A minibinder on the surface of a DinB family protein

The surface this minibinder covers on a DinB family protein from Chitinophaga is made of loops rich in hydrophobic residues, bordered by helices bearing histidines and charged side chains. The binder meets it with two helices and the loop between them. Every structure and binding effect described here is a computational prediction, not a measurement.

Target sequence: MEADIRIAADSAISEMAGLLASCSQQQANQVPFAGSWTAAQVAEHIRMSVGGCVELLQGGAKPTTDRAPDAKVEDVKVFLNFDIKMQSPDFILPEDKEYDKDALVKEMENIRRGLNGALGGKDLTETLTDFDFPFLGQMTRLEVLHFATYHTLRHSHQLKKIIKTLRGVEV

Starting binder: GEELKEEIRRVLKREFYLLEGFFGDDPKPFDEDNFVLPPEMIDFLKRAILRLMEKRHPGITEEDILEAIQ

This is the structural model for those sequences.
Amino acid sequence: MEADIRIAADSAISEMAGLLASCSQQQANQVPFAGSWTAAQVAEHIRMSVGGCVELLQGGAKPTTDRAPDAKVEDVKVFLNFDIKMQSPDFILPEDKEYDKDALVKEMENIRRGLNGALGGKDLTETLTDFDFPFLGQMTRLEVLHFATYHTLRHSHQLKKIIKTLRGVEV
Amino acid sequence: GEELKEEIRRVLKREFYLLEGFFGDDPKPFDEDNFVLPPEMIDFLKRAILRLMEKRHPGITEEDILEAIQ
Repeated sequence: MEADIRIAADSAISEMAGLLASCSQQQANQVPFAGSWTAAQVAEHIRMSVGGCVELLQGGAKPTTDRAPDAKVEDVKVFLNFDIKMQSPDFILPEDKEYDKDALVKEMENIRRGLNGALGGKDLTETLTDFDFPFLGQMTRLEVLHFATYHTLRHSHQLKKIIKTLRGVEV
Repeated sequence: GEELKEEIRRVLKREFYLLEGFFGDDPKPFDEDNFVLPPEMIDFLKRAILRLMEKRHPGITEEDILEAIQ
């Protein structure tokens, strides 16, 4: 269970890195259709959010006494529902600029290493105290790993659609 | 009451604004006056709002929340 989510998180970030790496610099920064993020913007969004999880995982923690340590996982699973569309607020939007695609791929690999290092020897059932997730509040390391995994998978799904559009429909 | 429902709506708008920052798929600006509550999130929102507000509003119920978000 705990080992499975660590593998899933690593796998999810590796998949996104691979998808981004499959794009040229121009493709990664090409808007696929009006109103869409570019592939680079999707990856930058994950870099900011999941990179923040790496920092959180290493911060303040306390024993979890008020609930089961996986009690919020069902709420976090909302990210896997690809039929839900939401707008991003301005404060965490990726910038409207050209990104260095190879640098972003490197940052995804840095995040993978950071996650693996941040979890070494730590109790995944402890509640992390440095950040309240919107609606969810403080979460355990286990719940944050589920968030990082599901959030990345949701945006990998988005990234696959972007790449498909940039390559055109089947002939 | 109506005052409680208005408070639920204010909390919902603030938290949804923050939530969309983590989960958003689109580069459109957030419009707090016209945001559309995704129906698939109703059960999640009931649990979350109860957790956020039950200390200050110990009599709050899921029905109060459902009435506020309709």

At the start, both binder helices gather around the target's Phe135, while the binder's loop runs past target residues Met86 to Ser88 and Arg154. Each mutant is built on the running best and compared with it.

In the mutant combining Leu18 to Phe and Phe23 to Met, predicted recognition of the target is intact. Phe18, in the first helix, keeps the target's Pro134 and adds Phe91. Met23, in the loop, retains the old ring's contacts with target Phe79 and Met86 and also reaches Val78. Both positions stay hydrophobic, which probably explains the tolerance. Neither mutation is kept.

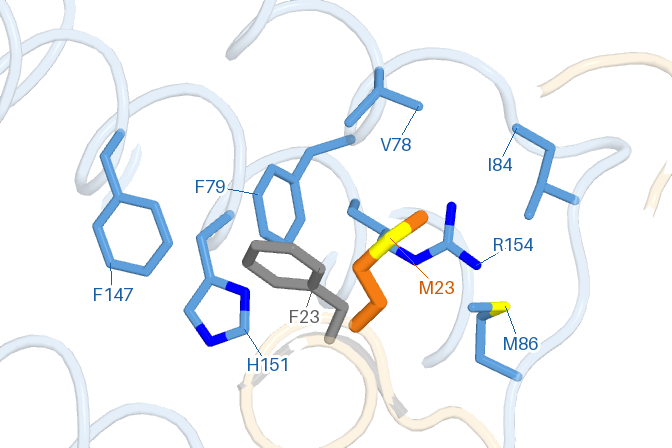
Phe23 to Met near target Val78, Phe79, Met86 and Arg154, with the old side chain gray, the new one orange and target residues blue. In every panel, a dashed line is a polar contact in that particular model; the discussion ignores those that don't recur across predictions.

Glu15 to Val with Lys28 to Asp is a probable impairment to binding, according to the prediction. Glu15, in the first helix, hydrogen bonds to the backbone of target Phe135, which valine's side chain cannot do, and Lys28, in the loop, lies against target Gln87. The mutant cannot be placed reliably, so its contacts are unknown.

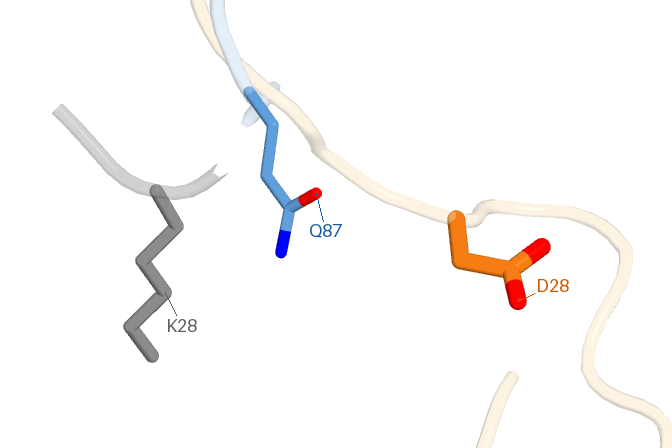
Lys28 to Asp beside target Gln87, with the mutant laid onto the earlier pose.

The computed verdict on Phe23 to Glu with Phe44 to Asn is a setback. Phe44, in the second helix, normally rests against target Asp75, Phe135 and Leu136, and Phe23 against Phe79 and Met86. No dependable complex emerges, plausibly because polar groups replace two rings that cover largely nonpolar surface.

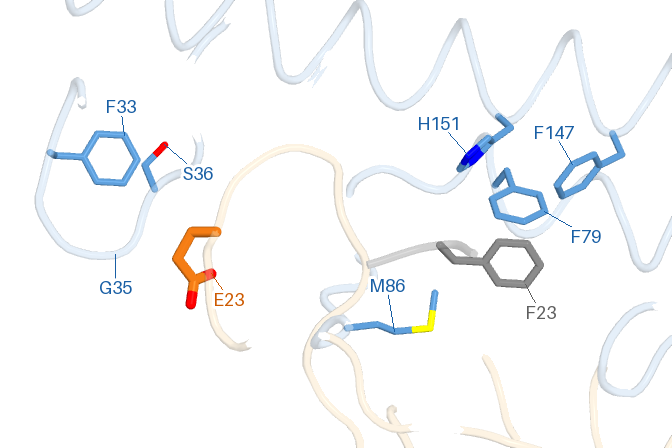
Phe23 to Glu near target Phe79, Met86, Phe147 and His151, with the mutant laid onto the earlier pose.

The mutant with Glu15 to Met and Asp25 to Asn is predicted to bind less strongly than the running best. Methionine cannot reproduce the glutamate's hydrogen bond, and asparagine lacks the charge that pairs the loop's Asp25 with target Arg154. The binding mode is uncertain, and either loss could be responsible.

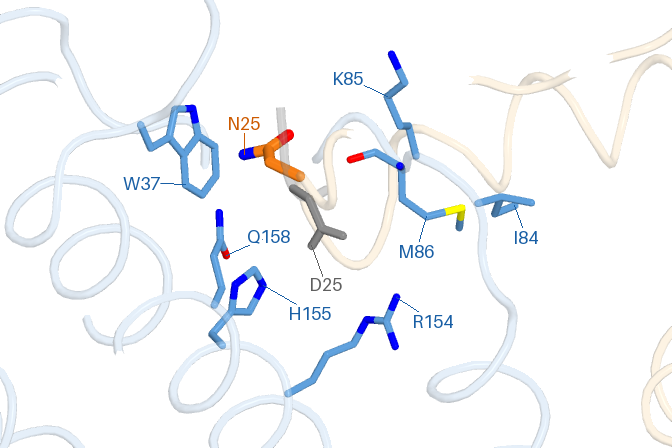
Asp25 to Asn near target Met86, Arg154 and Gln158.

Incorporating Leu19 to Trp is expected to boost affinity. From the first helix, leucine reaches only the target's Phe135. The broad indole keeps that contact and extends to Val78, Phe79, Met86, Pro134 and Leu136, apparently filling a hydrophobic hollow too large for leucine. The gain belongs to this mutation alone, and the mutant becomes the running best.

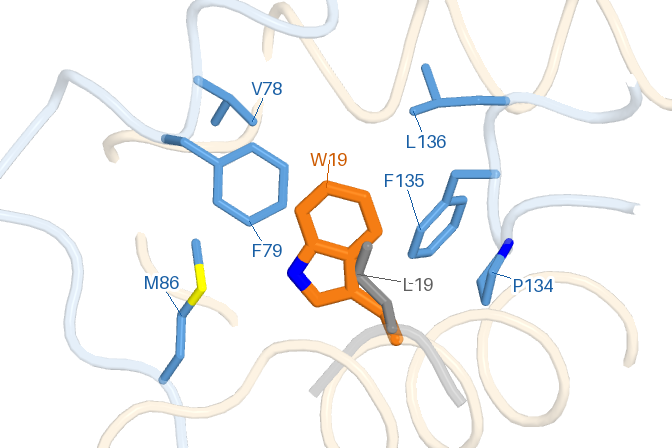
Leu19 to Trp among target Val78, Phe79, Met86, Pro134, Phe135 and Leu136.

Engineered into the running best, Asp25 to Val and Glu40 to Asn loosen predicted binding. Asp25 at this stage hydrogen bonds to target Met86 and Gln158 as well as pairing with Arg154, whereas valine merely grazes Ser88 and Arg154. In the second helix, Asn40 gives up the glutamate's contact with target Ile84. The lost polar network is a likely cause, and the pair is dropped.

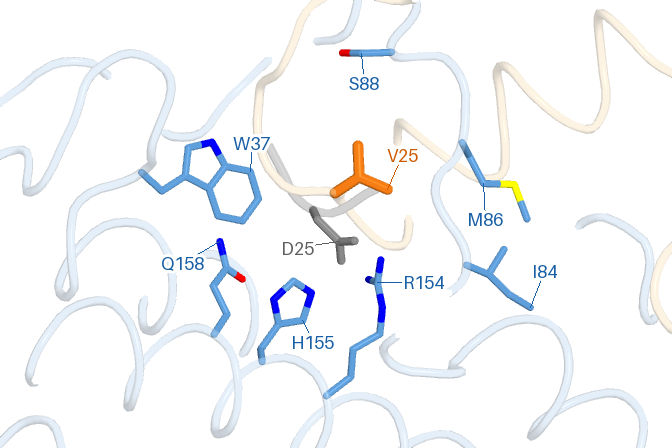
Asp25 to Val near target Met86, Ser88, Arg154 and Gln158.

In the mutant carrying Asp26 to Ser and Leu45 to Val, modelled recognition is better. Ser26, in the loop, preserves a backbone-to-backbone hydrogen bond with target Ser88, and Val45, in the second helix, still touches Phe135. No new contact explains the gain. Both mutations enter the running best.

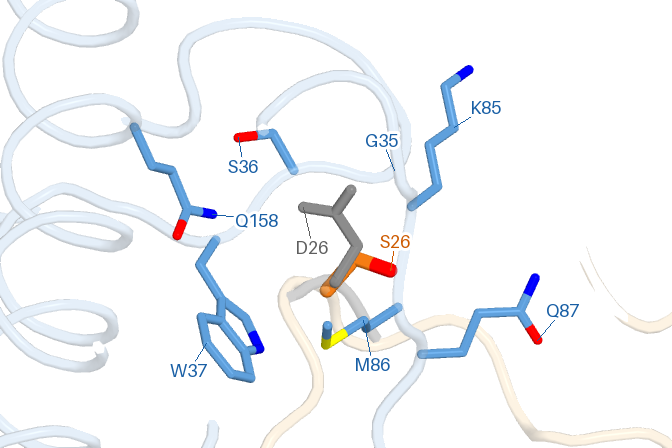
Asp26 to Ser near target Trp37, Met86 and Gln87.

Trp19 to Tyr with Arg47 to Gln registers in the prediction as a severe impairment. Tyrosine offers the hydrophobic hollow a smaller ring with a polar tip, while glutamine cannot form the salt bridge from Arg47, in the second helix, to target Asp75. With no trustworthy structure, the two effects cannot be separated.

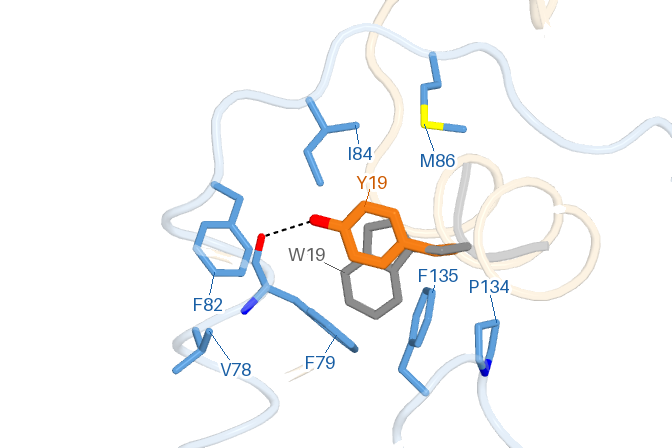
Trp19 to Tyr near target Val78, Phe79, Met86 and Phe135.

For Phe22 to Arg with Asp25 to Asn, the calculation returns a setback. Phe22, at the end of the first helix, lies against target Phe91, Ile92, Phe131 and Pro134, and arginine retains only Phe131. Asn25 loses the links to Met86, Arg154 and Gln158, and the whole binder shifts. A charge on nonpolar surface and a loosened loop may both contribute.

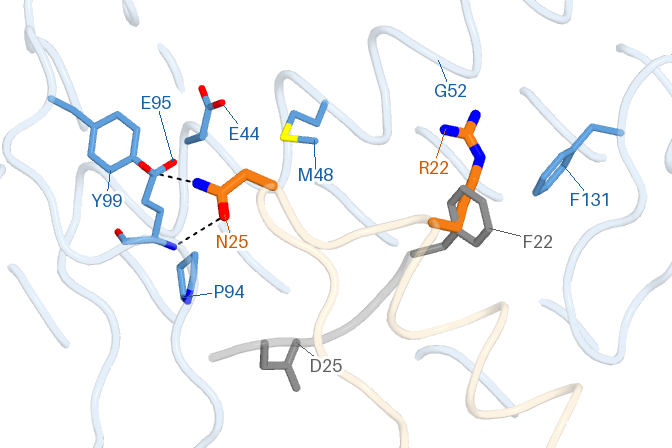
Phe22 to Arg and Asp25 to Asn near target Pro94 and Phe131, with the old binder laid onto the new pose.

The Gly24 to Asp mutant seems, in the model, to bind less strongly than the running best. Glycine in this loop only brushes the target, while aspartate presses against Trp37 and hydrogen bonds to Ser88. Elsewhere, however, binder Trp19 loses target Met86, Phe22 loses Ile92, and Glu20 loses its hydrogen bond to Gln87. The added side chain probably disturbs its neighbors' fit, so glycine stays.

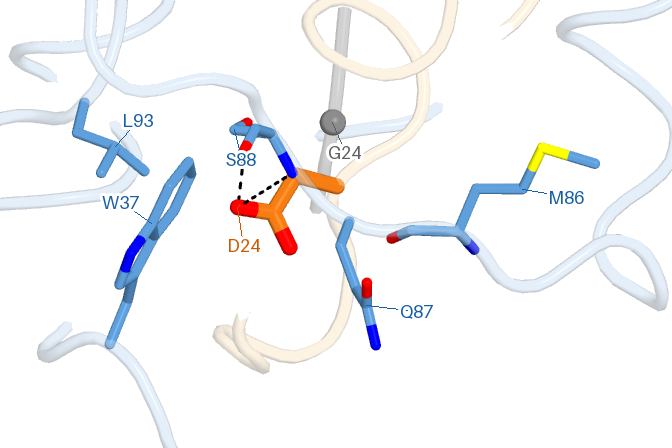
Gly24 to Asp near target Trp37, Gln87 and Ser88.

Incorporating Glu20 to Gln and Phe30 to Tyr is predicted to raise affinity. Gln20, in the first helix, keeps the hydrogen bond to the backbone of target Gln87 and trades contact with Met86 for Pro89. Tyr30, in the loop, sits more lightly on Pro89 than phenylalanine does. A neutral amide may be cheaper to bury than a carboxylate, but neither mutation is tested alone. Both are carried forward.

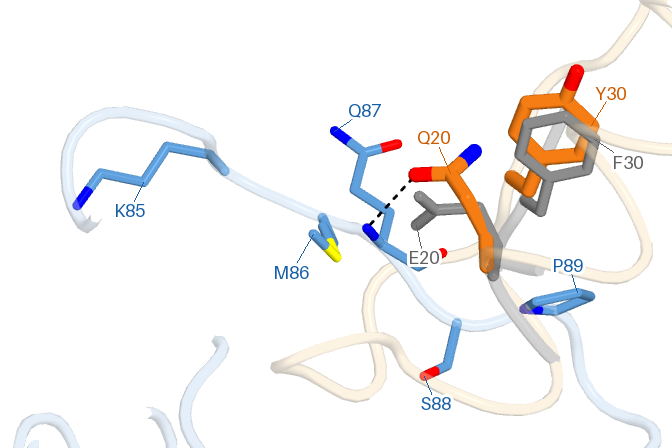
Glu20 to Gln and Phe30 to Tyr beside target Gln87, Ser88 and Pro89.

Placed in the running best, Phe16 to Arg and Phe23 to Glu greatly loosen computed binding. Arg16, in the first helix, all but loses the ring's contact with target Phe135. Glu23 leaves target Phe79 and hydrogen bonds to His45, His151 and His155. These bonds apparently cannot repay the loss of aromatic packing and the cost of stripping water from a charge.

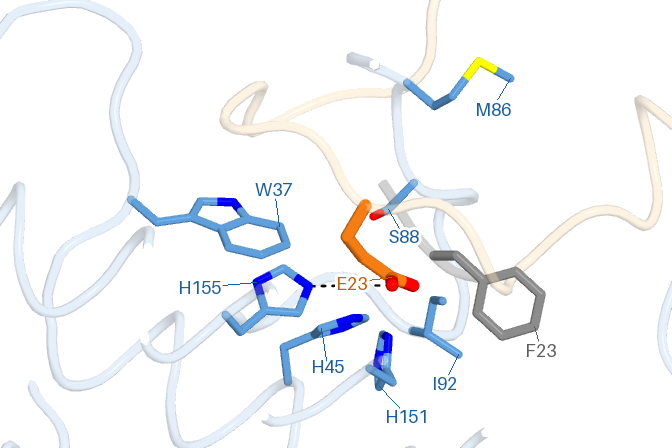
Phe23 to Glu near target His45, His151 and His155.

In the mutant with Asp25 to Phe and Phe44 to Tyr, predicted recognition is much poorer. Phe25 exchanges the salt bridge to target Arg154 for contact with Met86. Tyr44 keeps target Asp75 but loses Val78, Phe135 and Leu136, suggesting that even an added hydroxyl fits badly there, though both mutations may share in the decline.

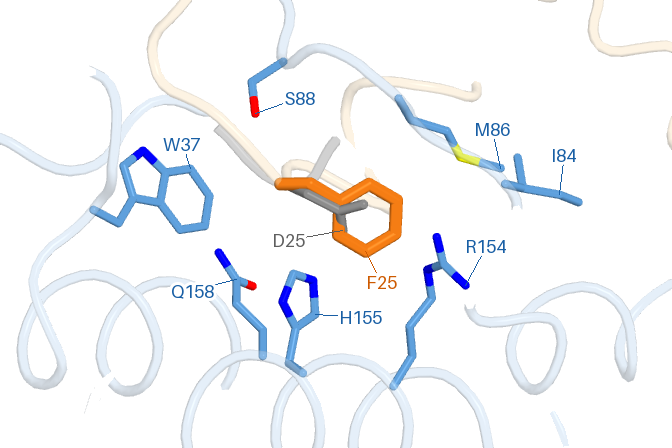
Asp25 to Phe near target Met86, Arg154 and Gln158.

Phe22 to Tyr is, by prediction, a probable wash. The ring remains on target Pro134 and additionally meets Ile92 and Phe131. This site seems to have room for a hydroxyl, but the extra contact brings no clear benefit, and phenylalanine is retained.

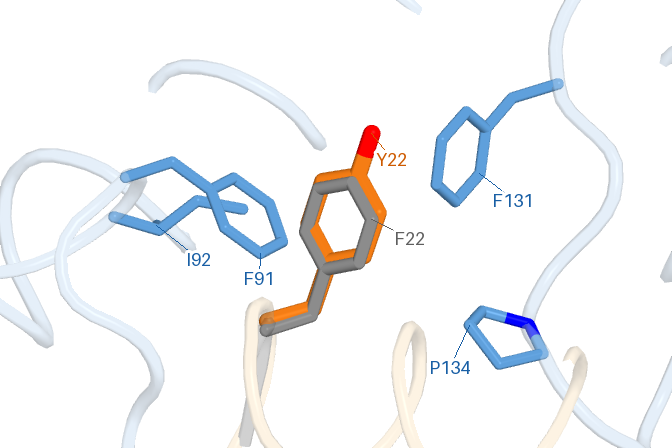
Phe22 to Tyr near target Phe91, Ile92, Phe131 and Pro134.

The modelled result for Pro27 to Lys with Ala48 to Gly is an improvement. Pro27, in the loop, touches only target Gly35. Lys27 also lies along Ser36 and Trp37 and forms a backbone hydrogen bond with Gly35, plausibly because it has the amide hydrogen that proline lacks. Gly48, in the second helix, nearly withdraws from target Phe135, while binder Trp19 gains Phe147 and Arg51 gains Leu136. The credit cannot be divided, and both mutations are kept.

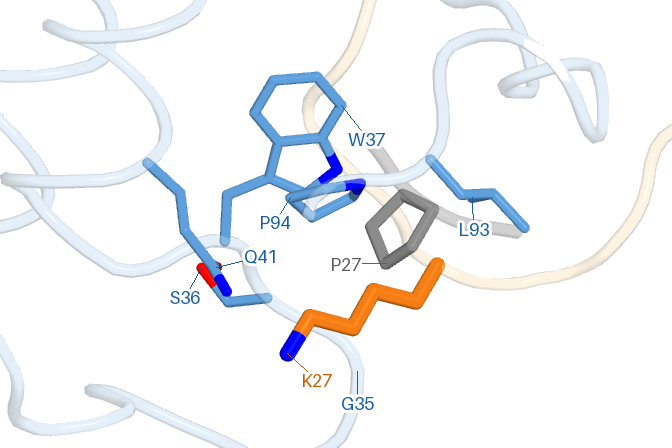
Pro27 to Lys beside target Gly35, Ser36 and Trp37.

This mutant is the best overall, with a confidently modelled interface and predicted binding far better than the start's. It carries Leu19 to Trp, Glu20 to Gln, Asp26 to Ser, Pro27 to Lys, Phe30 to Tyr, Leu45 to Val and Ala48 to Gly.

Final binder: GEELKEEIRRVLKREFYLWQGFFGDSKKPYDEDNFVLPPEMIDFVKRGILRLMEKRHPGITEEDILEAIQ

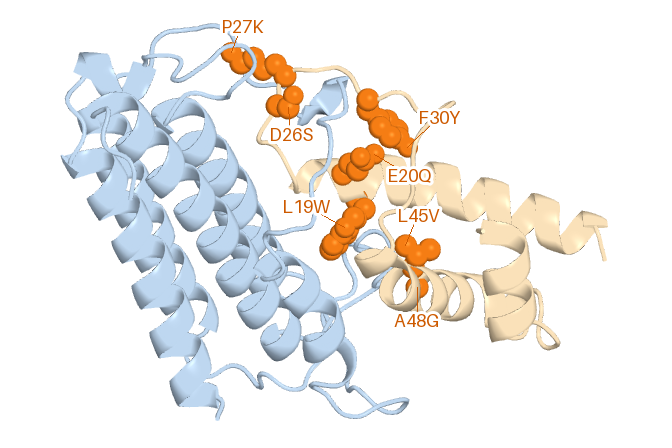
The whole final complex, with the target pale blue, the binder pale orange and side chains that differ from the start as orange spheres.

The predictions favor a hydrophobic center built on binder Trp19, between the target's Phe79 and Phe135. Around it they favor phenylalanine at binder positions 16 and 44, an aromatic ring at 22, and a nonpolar side chain at 23. Mutants with charges at 16, 22 or 23, or with asparagine or tyrosine at 44, all fare worse, although each carries a second mutation.

At the rim, the predictions favor retaining binder Glu15 for the backbone of target Phe135 and Arg47 for target Asp75, again on evidence from paired mutations. Every mutant replacing binder Asp25 also fares worse, though that residue is never changed alone and its salt bridge is absent from the final model. The binder's loop appears best served by glycine at 24 and by backbone hydrogen bonds from 26 and 27 to target Ser88 and Gly35. The thing to avoid is a new polar contact made at the expense of the hydrophobic center.